# Mutating a minibinder against precorrin-2 dehydrogenase

The target is precorrin-2 dehydrogenase from Actinomycetota.

Target sequence: MRNPPLTMTSPTPYPINLNLQNRPVLLVGAGPVAARKSIELLQAGAALTVVAPRAVPAIANHPNLRWHQRPYQRGEVASYRLALTATGHPEIDAQVHQDAEAAGIWVNSADDLPNCNYTLPAITRQGRLQITISTEGQSPAIATWLRKRLDQQIGAEHTALLDLAHETRNEMKTQLGSSESPGWAAALDTTFALLCRGQHPQARIYLRHAVGLDSVGLDQVAAAS

Starting binder sequence: MSKKYTYEELVDILKALLTEDFYKEGPEENLEYIRDYPDFLNDYLNRFYTEERLREMVEEYRQ

The predicted pose of the binder on its target:
Amino acid sequence: MRNPPLTMTSPTPYPINLNLQNRPVLLVGAGPVAARKSIELLQAGAALTVVAPRAVPAIANHPNLRWHQRPYQRGEVASYRLALTATGHPEIDAQVHQDAEAAGIWVNSADDLPNCNYTLPAITRQGRLQITISTEGQSPAIATWLRKRLDQQIGAEHTALLDLAHETRNEMKTQLGSSESPGWAAALDTTFALLCRGQHPQARIYLRHAVGLDSVGLDQVAAAS
Amino acid sequence: MSKKYTYEELVDILKALLTEDFYKEGPEENLEYIRDYPDFLNDYLNRFYTEERLREMVEEYRQ
């Protein structure tokens, strides 16, 4: 018996960012869908094992994964922290799901929601910045539409703001003993606007002053505007 | 040594990595993936492949 699908009548999903560095992950299937998932899993640092009788070159020839050239074996998922299936064979996906439920393992089956006990959101990425969109399965079209709009709206200036904030936070820890300040929330709009105008030195001076690092930054920024 | 592959190079590389299956999943999805995540794909390719190895794979696929 399958678990009920994740729907709006189910409890609200709990979003997480998993640390997969050196953790054993199983991928059942080795076609193009599996290959794209392998790219993301490997970039996340997973110790990836792929099980499939045949594999595209992205998997078969990959230098940093293990490919077992055979069908999935019942119960095999129990040795892993996380599993994904992308086989195109619902009977295999269902067997992996049943085994995962019995072993307490999280499993996602590509394009087969009944065989999932976790889901993958839409993602937009710019450097270390990521935004995920989930609609609880209500509308993949809305999730895709928003992701594409956010891809166009989030860019190099947002990454520059993140980098500057990170640098400033580290200096606050060194010089002030804490990276907390009531100045953060109020400073970000102005700092971002300066970055968008290409005024990076002015943005840095403004932000540092706003969070308590420099006493002269606001006068310098005001004079330049 | 890190290389920034162009869109056209990424298309050729992913075609070689997926072979005929590049087209089976709807080629627009693969092209959109490359368009939307070029820095992610470049980081991935530079982490796991040399430029020489990727060139060999592309050449093998074209034959």
């Amino acid at each position: 018996m399958r678990n009920p699908p994740l729907t709006m009548t189910s409890p609200t999903p709990y979003p997480i960012n998993l640390n997969l560095q050196n953790r054993p992950v199983l991928l059942v299937g080795a076609g193009p869908v599996a290959a794209r998932k392998s790219i993301e899993l490997l970039q996340a640092g997973a110790a990836l094992t792929v099980v499939a009788p045949r594999a595209v070159p992205a998997i078969a020839n990959h230098p940093n994964l293990r490919w077992h050239q055979r069908p999935y074996q019942r119960g095999e998922v129990a040795s892993y922290r996380l599993a994904l299936t992308a086989t195109g064979h619902p009977e295999i996906d269902a067997q992996v799901h049943q085994d995962a439920e019995a072993a307490g393992i999280w499993v996602n089956s590509a394009d087969d929601l009944p065989n999932c006990n976790y889901t993958l959101p839409a993602i937009t990425r710019q450097g270390r910045l990521q935004i995920t969109i989930s609609t609880e399965g209500q509308s993949p079209a809305i999730a895709t539409w928003l992701r594409k709009r956010l891809d166009q709206q989030i860019g190099a200036e947002h990454t520059a703001l993140l980098d500057l904030a990170h640098e400033t936070r580290n200096e606050m820890k060194t010089q002030l003993g804490s990276s907390e300040s009531p100045g953060w929330a109020a400073a970000l709009d102005t700092t971002f606007a300066l970055l968008c105008r290409g005024q990076h030195p002015q943005a840095r001076i403004y932000l540092r002053h706003a969070v308590g690092l420099d006493s002269v930054g606001l006068d310098q920024v005001a004079a330049a505007s | 040594m890190s290389k920034k592959y162009t869109y056209e190079e990424l298309v050729d590389i992913l075609k070689a990595l997926l072979t005929e299956d590049f087209y089976k999943e709807g080629p627009e999805e693969n092209l959109e993936y490359i368009r939307d995540y070029p820095d992610f794909l470049n980081d991935y390719l530079n982490r796991f492949y040399t430029e020489e190895r990727l060139r060999e794979m592309v050449e093998e696929y074209r034959q």

All structures and binding effects here are predicted from computer models, not measured.

## D21P + Y44W + R53Q

The effect of these mutations on binding is a probable large impairment. In the starting binder, D21 in helix 2 rests against target P32 and V56, while Y44 in helix 4 lies on target I39 and L42 and hydrogen-bonds to H62. Binder R53 only grazes the target.

The mutant cannot be placed reliably. Proline may distort the helix, and tryptophan adds bulk while removing the tyrosine hydroxyl, but their effects cannot be separated. The starting design remains the current lead.

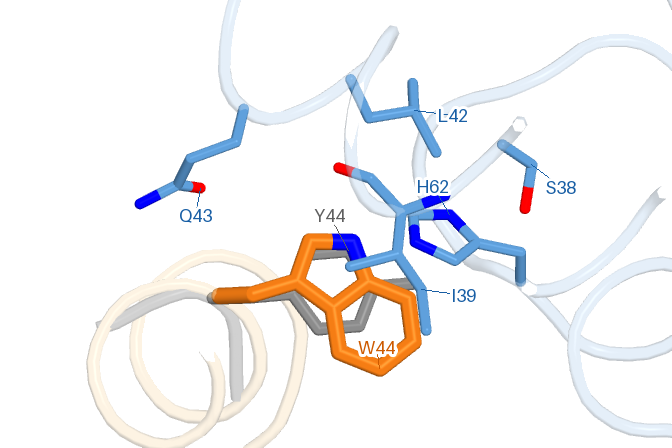
Y44W overlaid on the earlier pose near target I39, L42 and H62, with the old side chain gray, the new one orange and target residues blue. Each close-up shows one of several predicted models, with close polar atoms joined by dashes; only those that persist from model to model count as bonds in the text.

## R35D

As a result of R35D, much predicted affinity is lost. Binder R35, in helix 3, has no steady partner on the target, yet the mutant finds no convincing binding position. The contacts do not explain this, although aspartate is a poor helix former and might also repel binder E32 and D36.

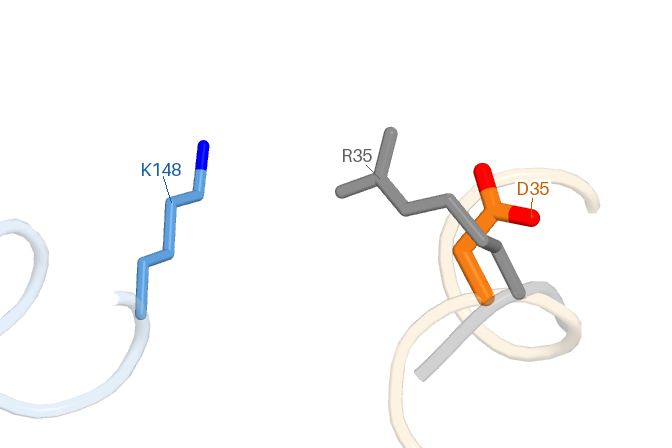
R35D overlaid on the earlier pose, with target K148.

## D21R

D21R is predicted to destabilize the complex greatly. The original aspartate fits against target P32 and V56, whereas the arginine mutant has no well-defined placement. The long, positive side chain may be too large for this spot.

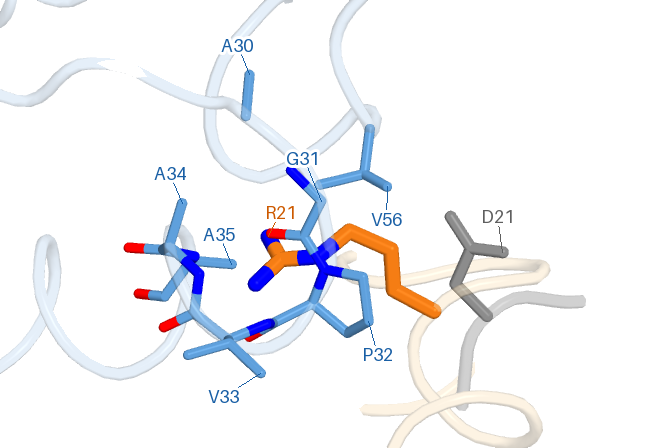
D21R overlaid on the earlier pose near target G31, P32 and V56.

## E25K + E29L + Y33I

This combination is a probable impairment of binding. In the current lead, loop residue E25 touches target P32. From helix 3, E29 forms a salt bridge with target R36, and Y33 lies against the same arginine. The mutant's placement is uncertain. Removing both an acid and an aromatic ring beside that positive side chain could contribute, as could the charge reversal at position 25.

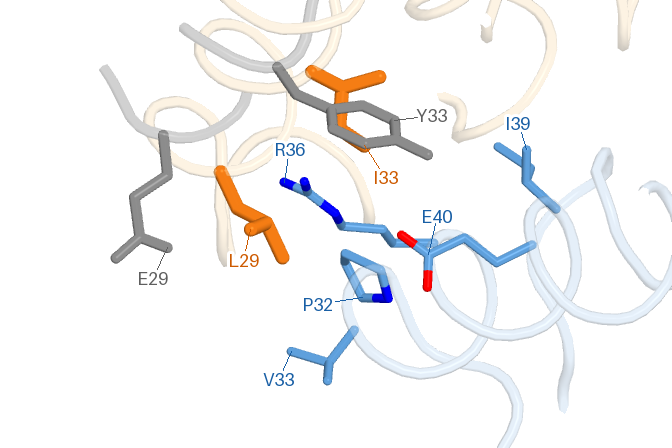
Y33I and E29L near target P32, R36 and I39.

## D21A

With D21A, predicted affinity is gained. Alanine keeps the contact with target P32 and gives up V56, which binder L18 now reaches. Binder F40 also gains target I39, and binder Y44 gains target Q43.

Taken with the arginine result, this suggests that position 21 suits a small, uncharged, helix-favoring residue, which avoids holding a charge against nonpolar surface. This mutant becomes the current lead.

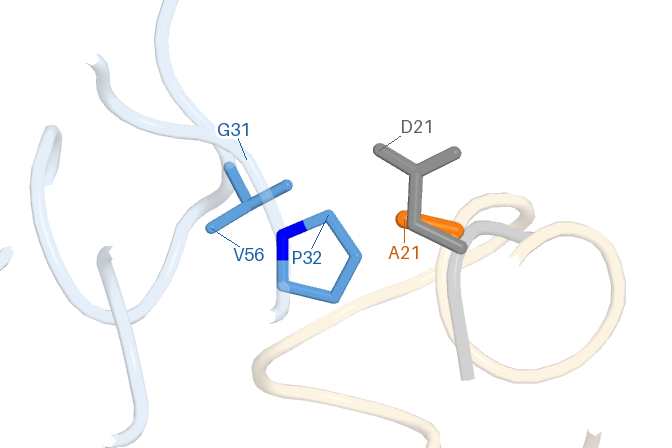
D21A beside target G31, P32 and V56.

## E25K + N30L + R35M

These mutations strongly destabilize the modelled complex. Beforehand, binder E25 touches target P32, binder N30 hydrogen-bonds to target R36, and binder R35 sits near the like charge of target K148. Afterwards, no dependable arrangement emerges. Leucine's side chain cannot make the hydrogen bond, and any relief of repulsion from methionine is apparently insufficient, but no single mutation can be blamed.

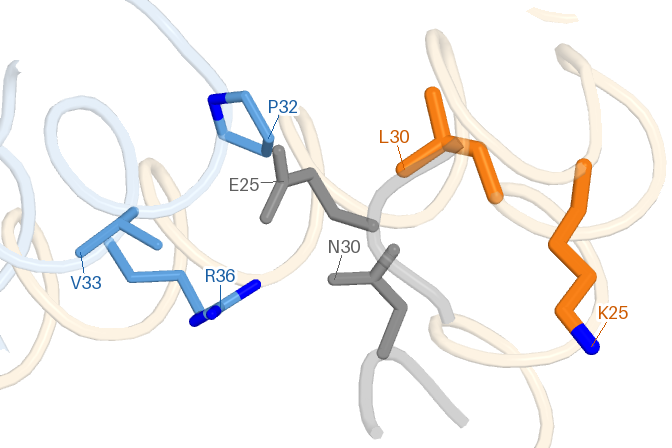
E25K and N30L overlaid on the earlier pose near target P32, V33 and R36.

## E32K + Y33F + F40M

For binding, this set is a probable severe impairment. The current lead pairs E32 with target K148, rests Y33 on target R36, and spreads F40 across target I39, E40, Q43 and R125. The mutant does not dock convincingly. Turning a salt bridge into a pair of positive charges is a plausible cause, though the lost hydroxyl at 33 or ring at 40 may also matter.

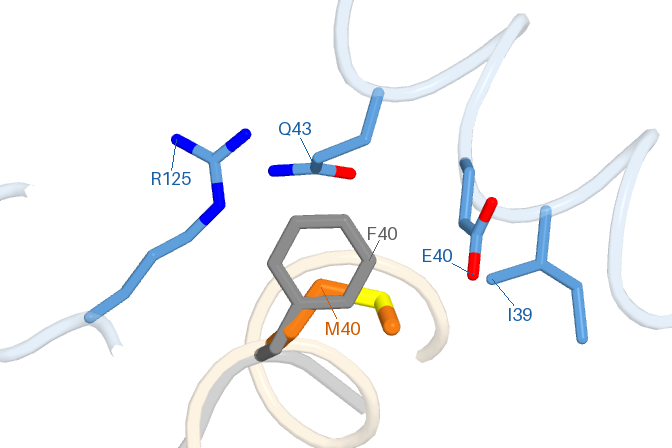
F40M among target I39, E40, Q43 and R125.

## N30S

As a result of N30S, computed affinity is lost. Serine, like asparagine, hydrogen-bonds from helix 3 to target R36. Elsewhere, binder Y37 gains target R125, while binder L18 loses target V56. The shorter side chain may preserve the bond only with a less favorable overall fit.

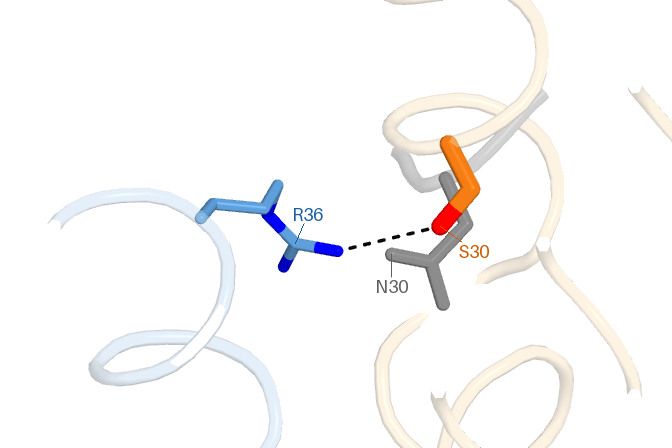
N30S beside target R36.

## S2K + L18F + T19G

Together, these mutations are predicted to stabilize the complex. In helix 1, L18 touches target P32 and V56, whereas its replacement F18 covers target P32, A35, R36 and A58. In the following loop, glycine gives up most of threonine's contact with target P57. Binder L41 picks up target I39, and position 2 has no lasting contact either way.

The broad aromatic ring is the likeliest contributor, perhaps accommodated by a more flexible loop, but it is not tested alone. All three mutations enter the current lead.

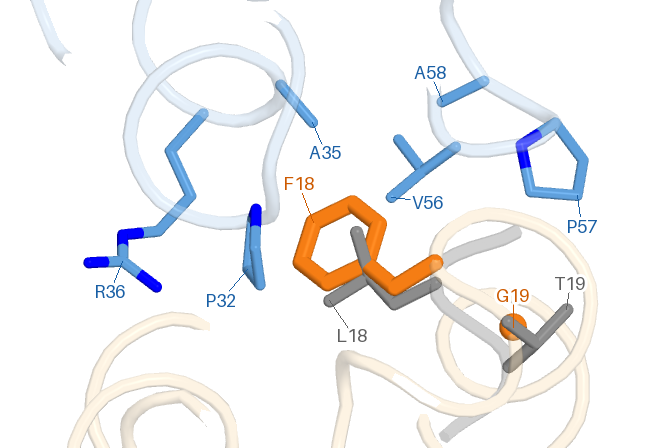
L18F and T19G with target P32, A35, R36, V56, P57 and A58.

## L17R + E29I + F48L

The probable effect on binding is a large impairment. Binder L17 lies against target A58, and their backbones share a hydrogen bond. Binder F48, in helix 4, covers target L42, H62 and N64, while E29 by now only brushes target R36. The mutant has no trustworthy placement, possibly because a new charge at 17 and a smaller side chain at 48 disturb separate packing sites.

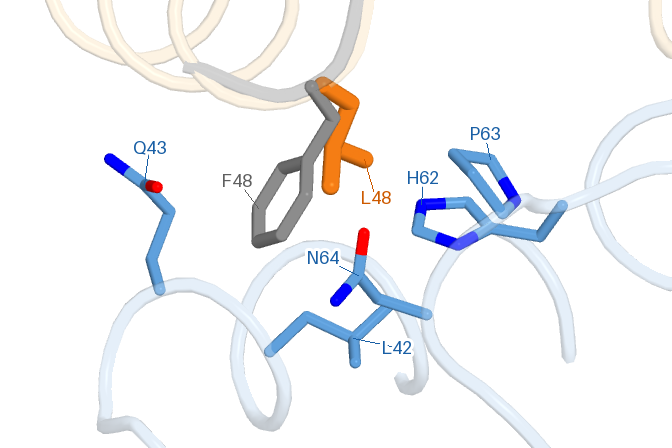
F48L overlaid on the earlier pose near target L42, H62 and N64.

## R55K

With R55K, predicted affinity is neither appreciably gained nor lost. Neither residue at this helix 5 position engages the target steadily, and the positive charge is conserved. The current lead keeps R55.

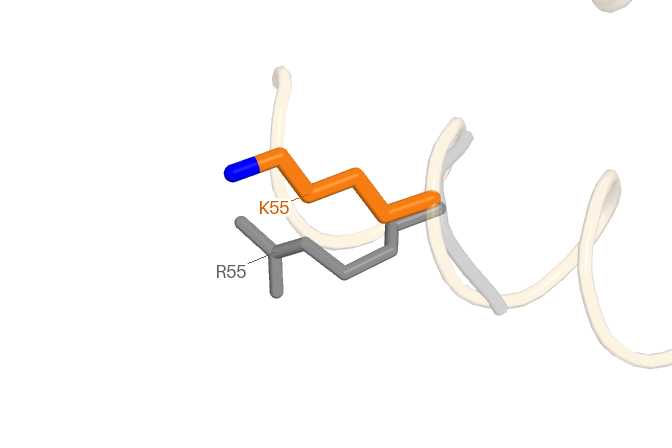
R55K, with no target residue close enough to draw.

## Y7F + Y23E + D39N

This combination stabilizes the modelled complex. The positions lie in binder helices 1, 2 and 4, respectively, and none holds a target contact before or after, so the contacts leave the gain unexplained. An indirect effect on the binder's fold or charge distribution is possible. All three mutations are carried forward.

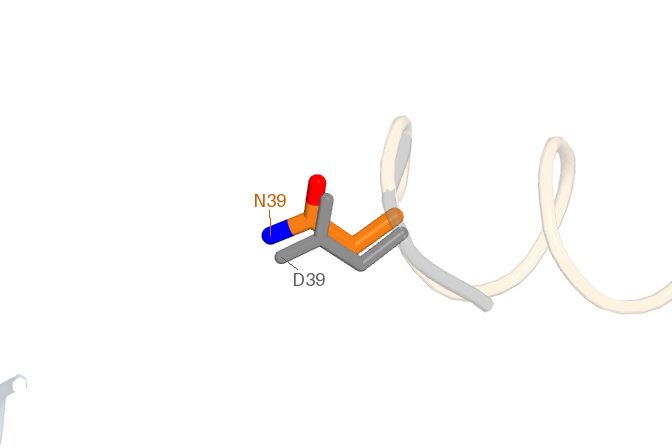
D39N, with no target residue near enough to show.

## L14M

For binding, L14M is a probable wash. Leucine in helix 1 makes no consistent target contact, and the similarly nonpolar methionine only skims target I39, apparently too lightly to matter. L14 stays.

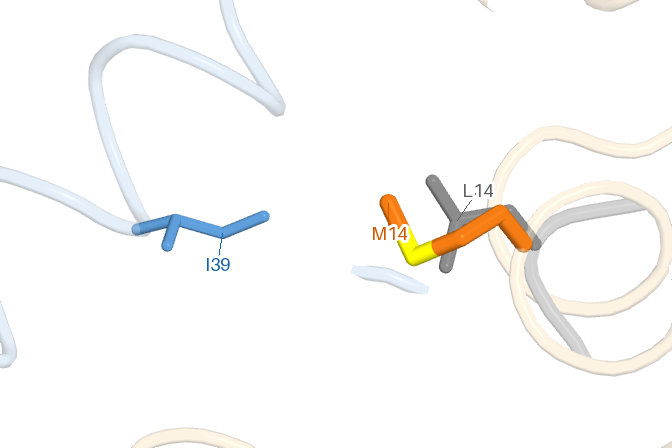
L14M near target I39.

## R62K

After R62K, expected affinity is about the same. The mutation exchanges one positive residue for another near the binder's C terminus, where neither has a regular target partner. It is not retained.

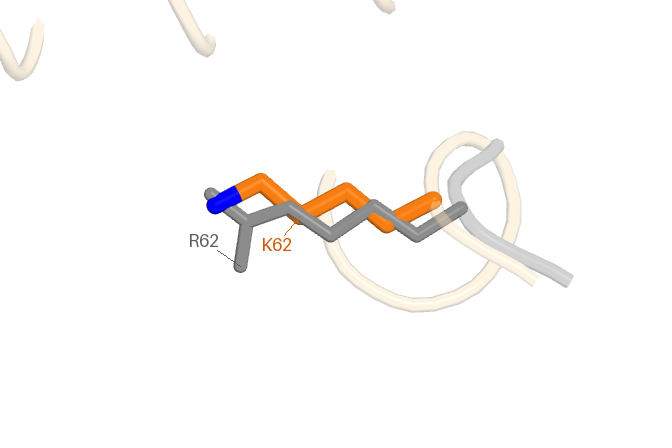
R62K, with no target residue within drawing range.

## N30G

N30G is predicted to destabilize the complex severely. Glycine loses the hydrogen bond to target R36 and hardly reaches that residue. Binder F18, D36 and L41 also lose packing against target A58, R147 and I39, respectively.

Serine, which keeps the bond, costs less in its earlier comparison, and the leucine-containing mutant fares very poorly. Asparagine therefore seems to offer a suitable length and polarity, while glycine may also loosen helix 3.

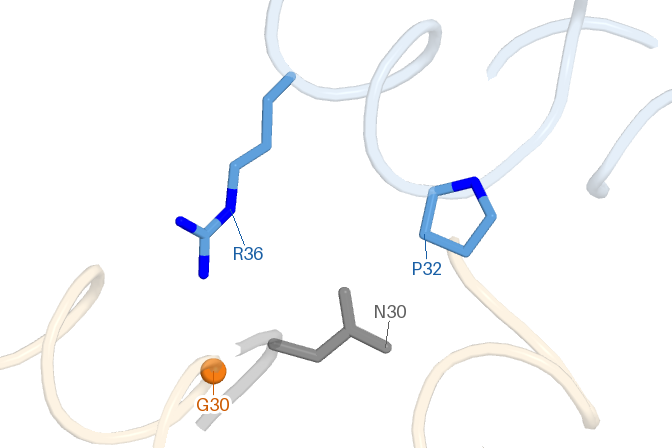
N30G near target P32 and R36.

## F40S + D43N + R47N

These helix 4 mutations are a probable wash for binding. Serine replaces the broad packing of F40 with hydrogen bonds to target E40 and Q43. Binder N43 bonds to target Q43, which D43 only grazes, while N47 loses the bonds that R47 makes to that glutamine's side chain and backbone.

Elsewhere, binder Y33 gains target I39, binder D36 forms a salt bridge with target K148, and binder Y44 adds a backbone hydrogen bond with target Q43. Binder L41 and Y44 lose target I39 and L42, respectively. Gains and losses appear to cancel, and the current lead is unchanged.

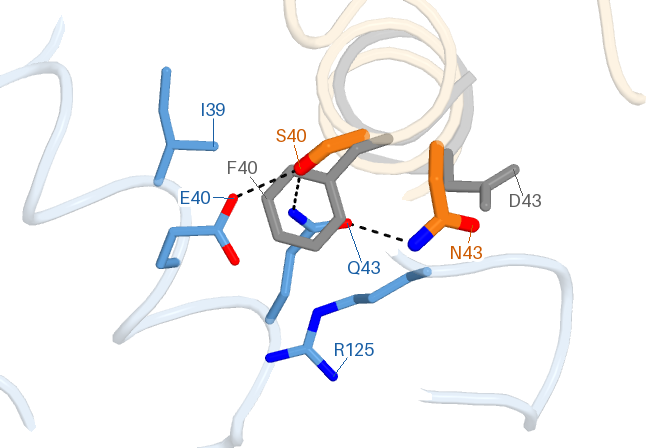
F40S and D43N with target I39, E40, Q43 and R125.

## The resulting design

The best design carries S2K + Y7F + L18F + T19G + D21A + Y23E + D39N. Its predicted binding is far better than that of the starting design, and its interface is modelled with confidence.

Final binder sequence: MKKKYTFEELVDILKALFGEAFEKEGPEENLEYIRDYPNFLNDYLNRFYTEERLREMVEEYRQ

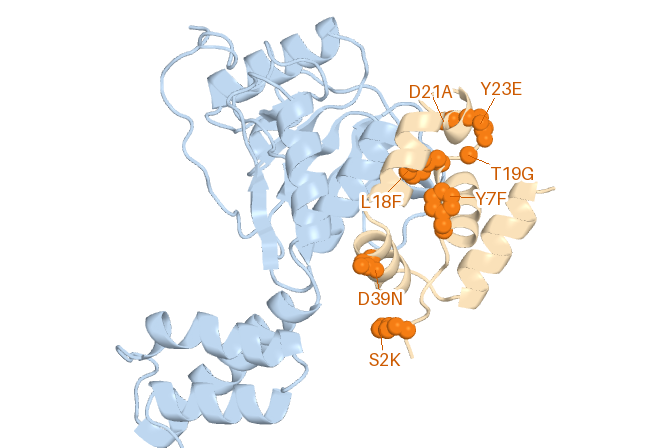
The whole final complex, with the target pale blue, the binder pale orange and side chains that differ from the start as orange spheres.

## What this target wants from a binder

Around target P32 and A58, the predictions favor nonpolar binder residues: L17, a small alanine at 21, and an aromatic F18, whose support comes from a combined mutant. At target R36, they favor a hydrogen bond from binder N30 with the Y33 ring alongside. Acidic binder E32 and D36 complement target K148 and R147.

Along target I39, L42, Q43 and H62, the favored design presents large nonpolar or aromatic side chains at binder positions 40, 41, 44, 48 and 49. Position 40 has some latitude, since serine is tolerated together with N43 and N47.

The predictions argue against arginine at binder position 21, serine or glycine at 30, and aspartate at 35. With less certainty, because these mutations come only in groups, they also discourage proline at 21, positive charges at 17, 25 and 32, and replacing Y33, Y44 or F48.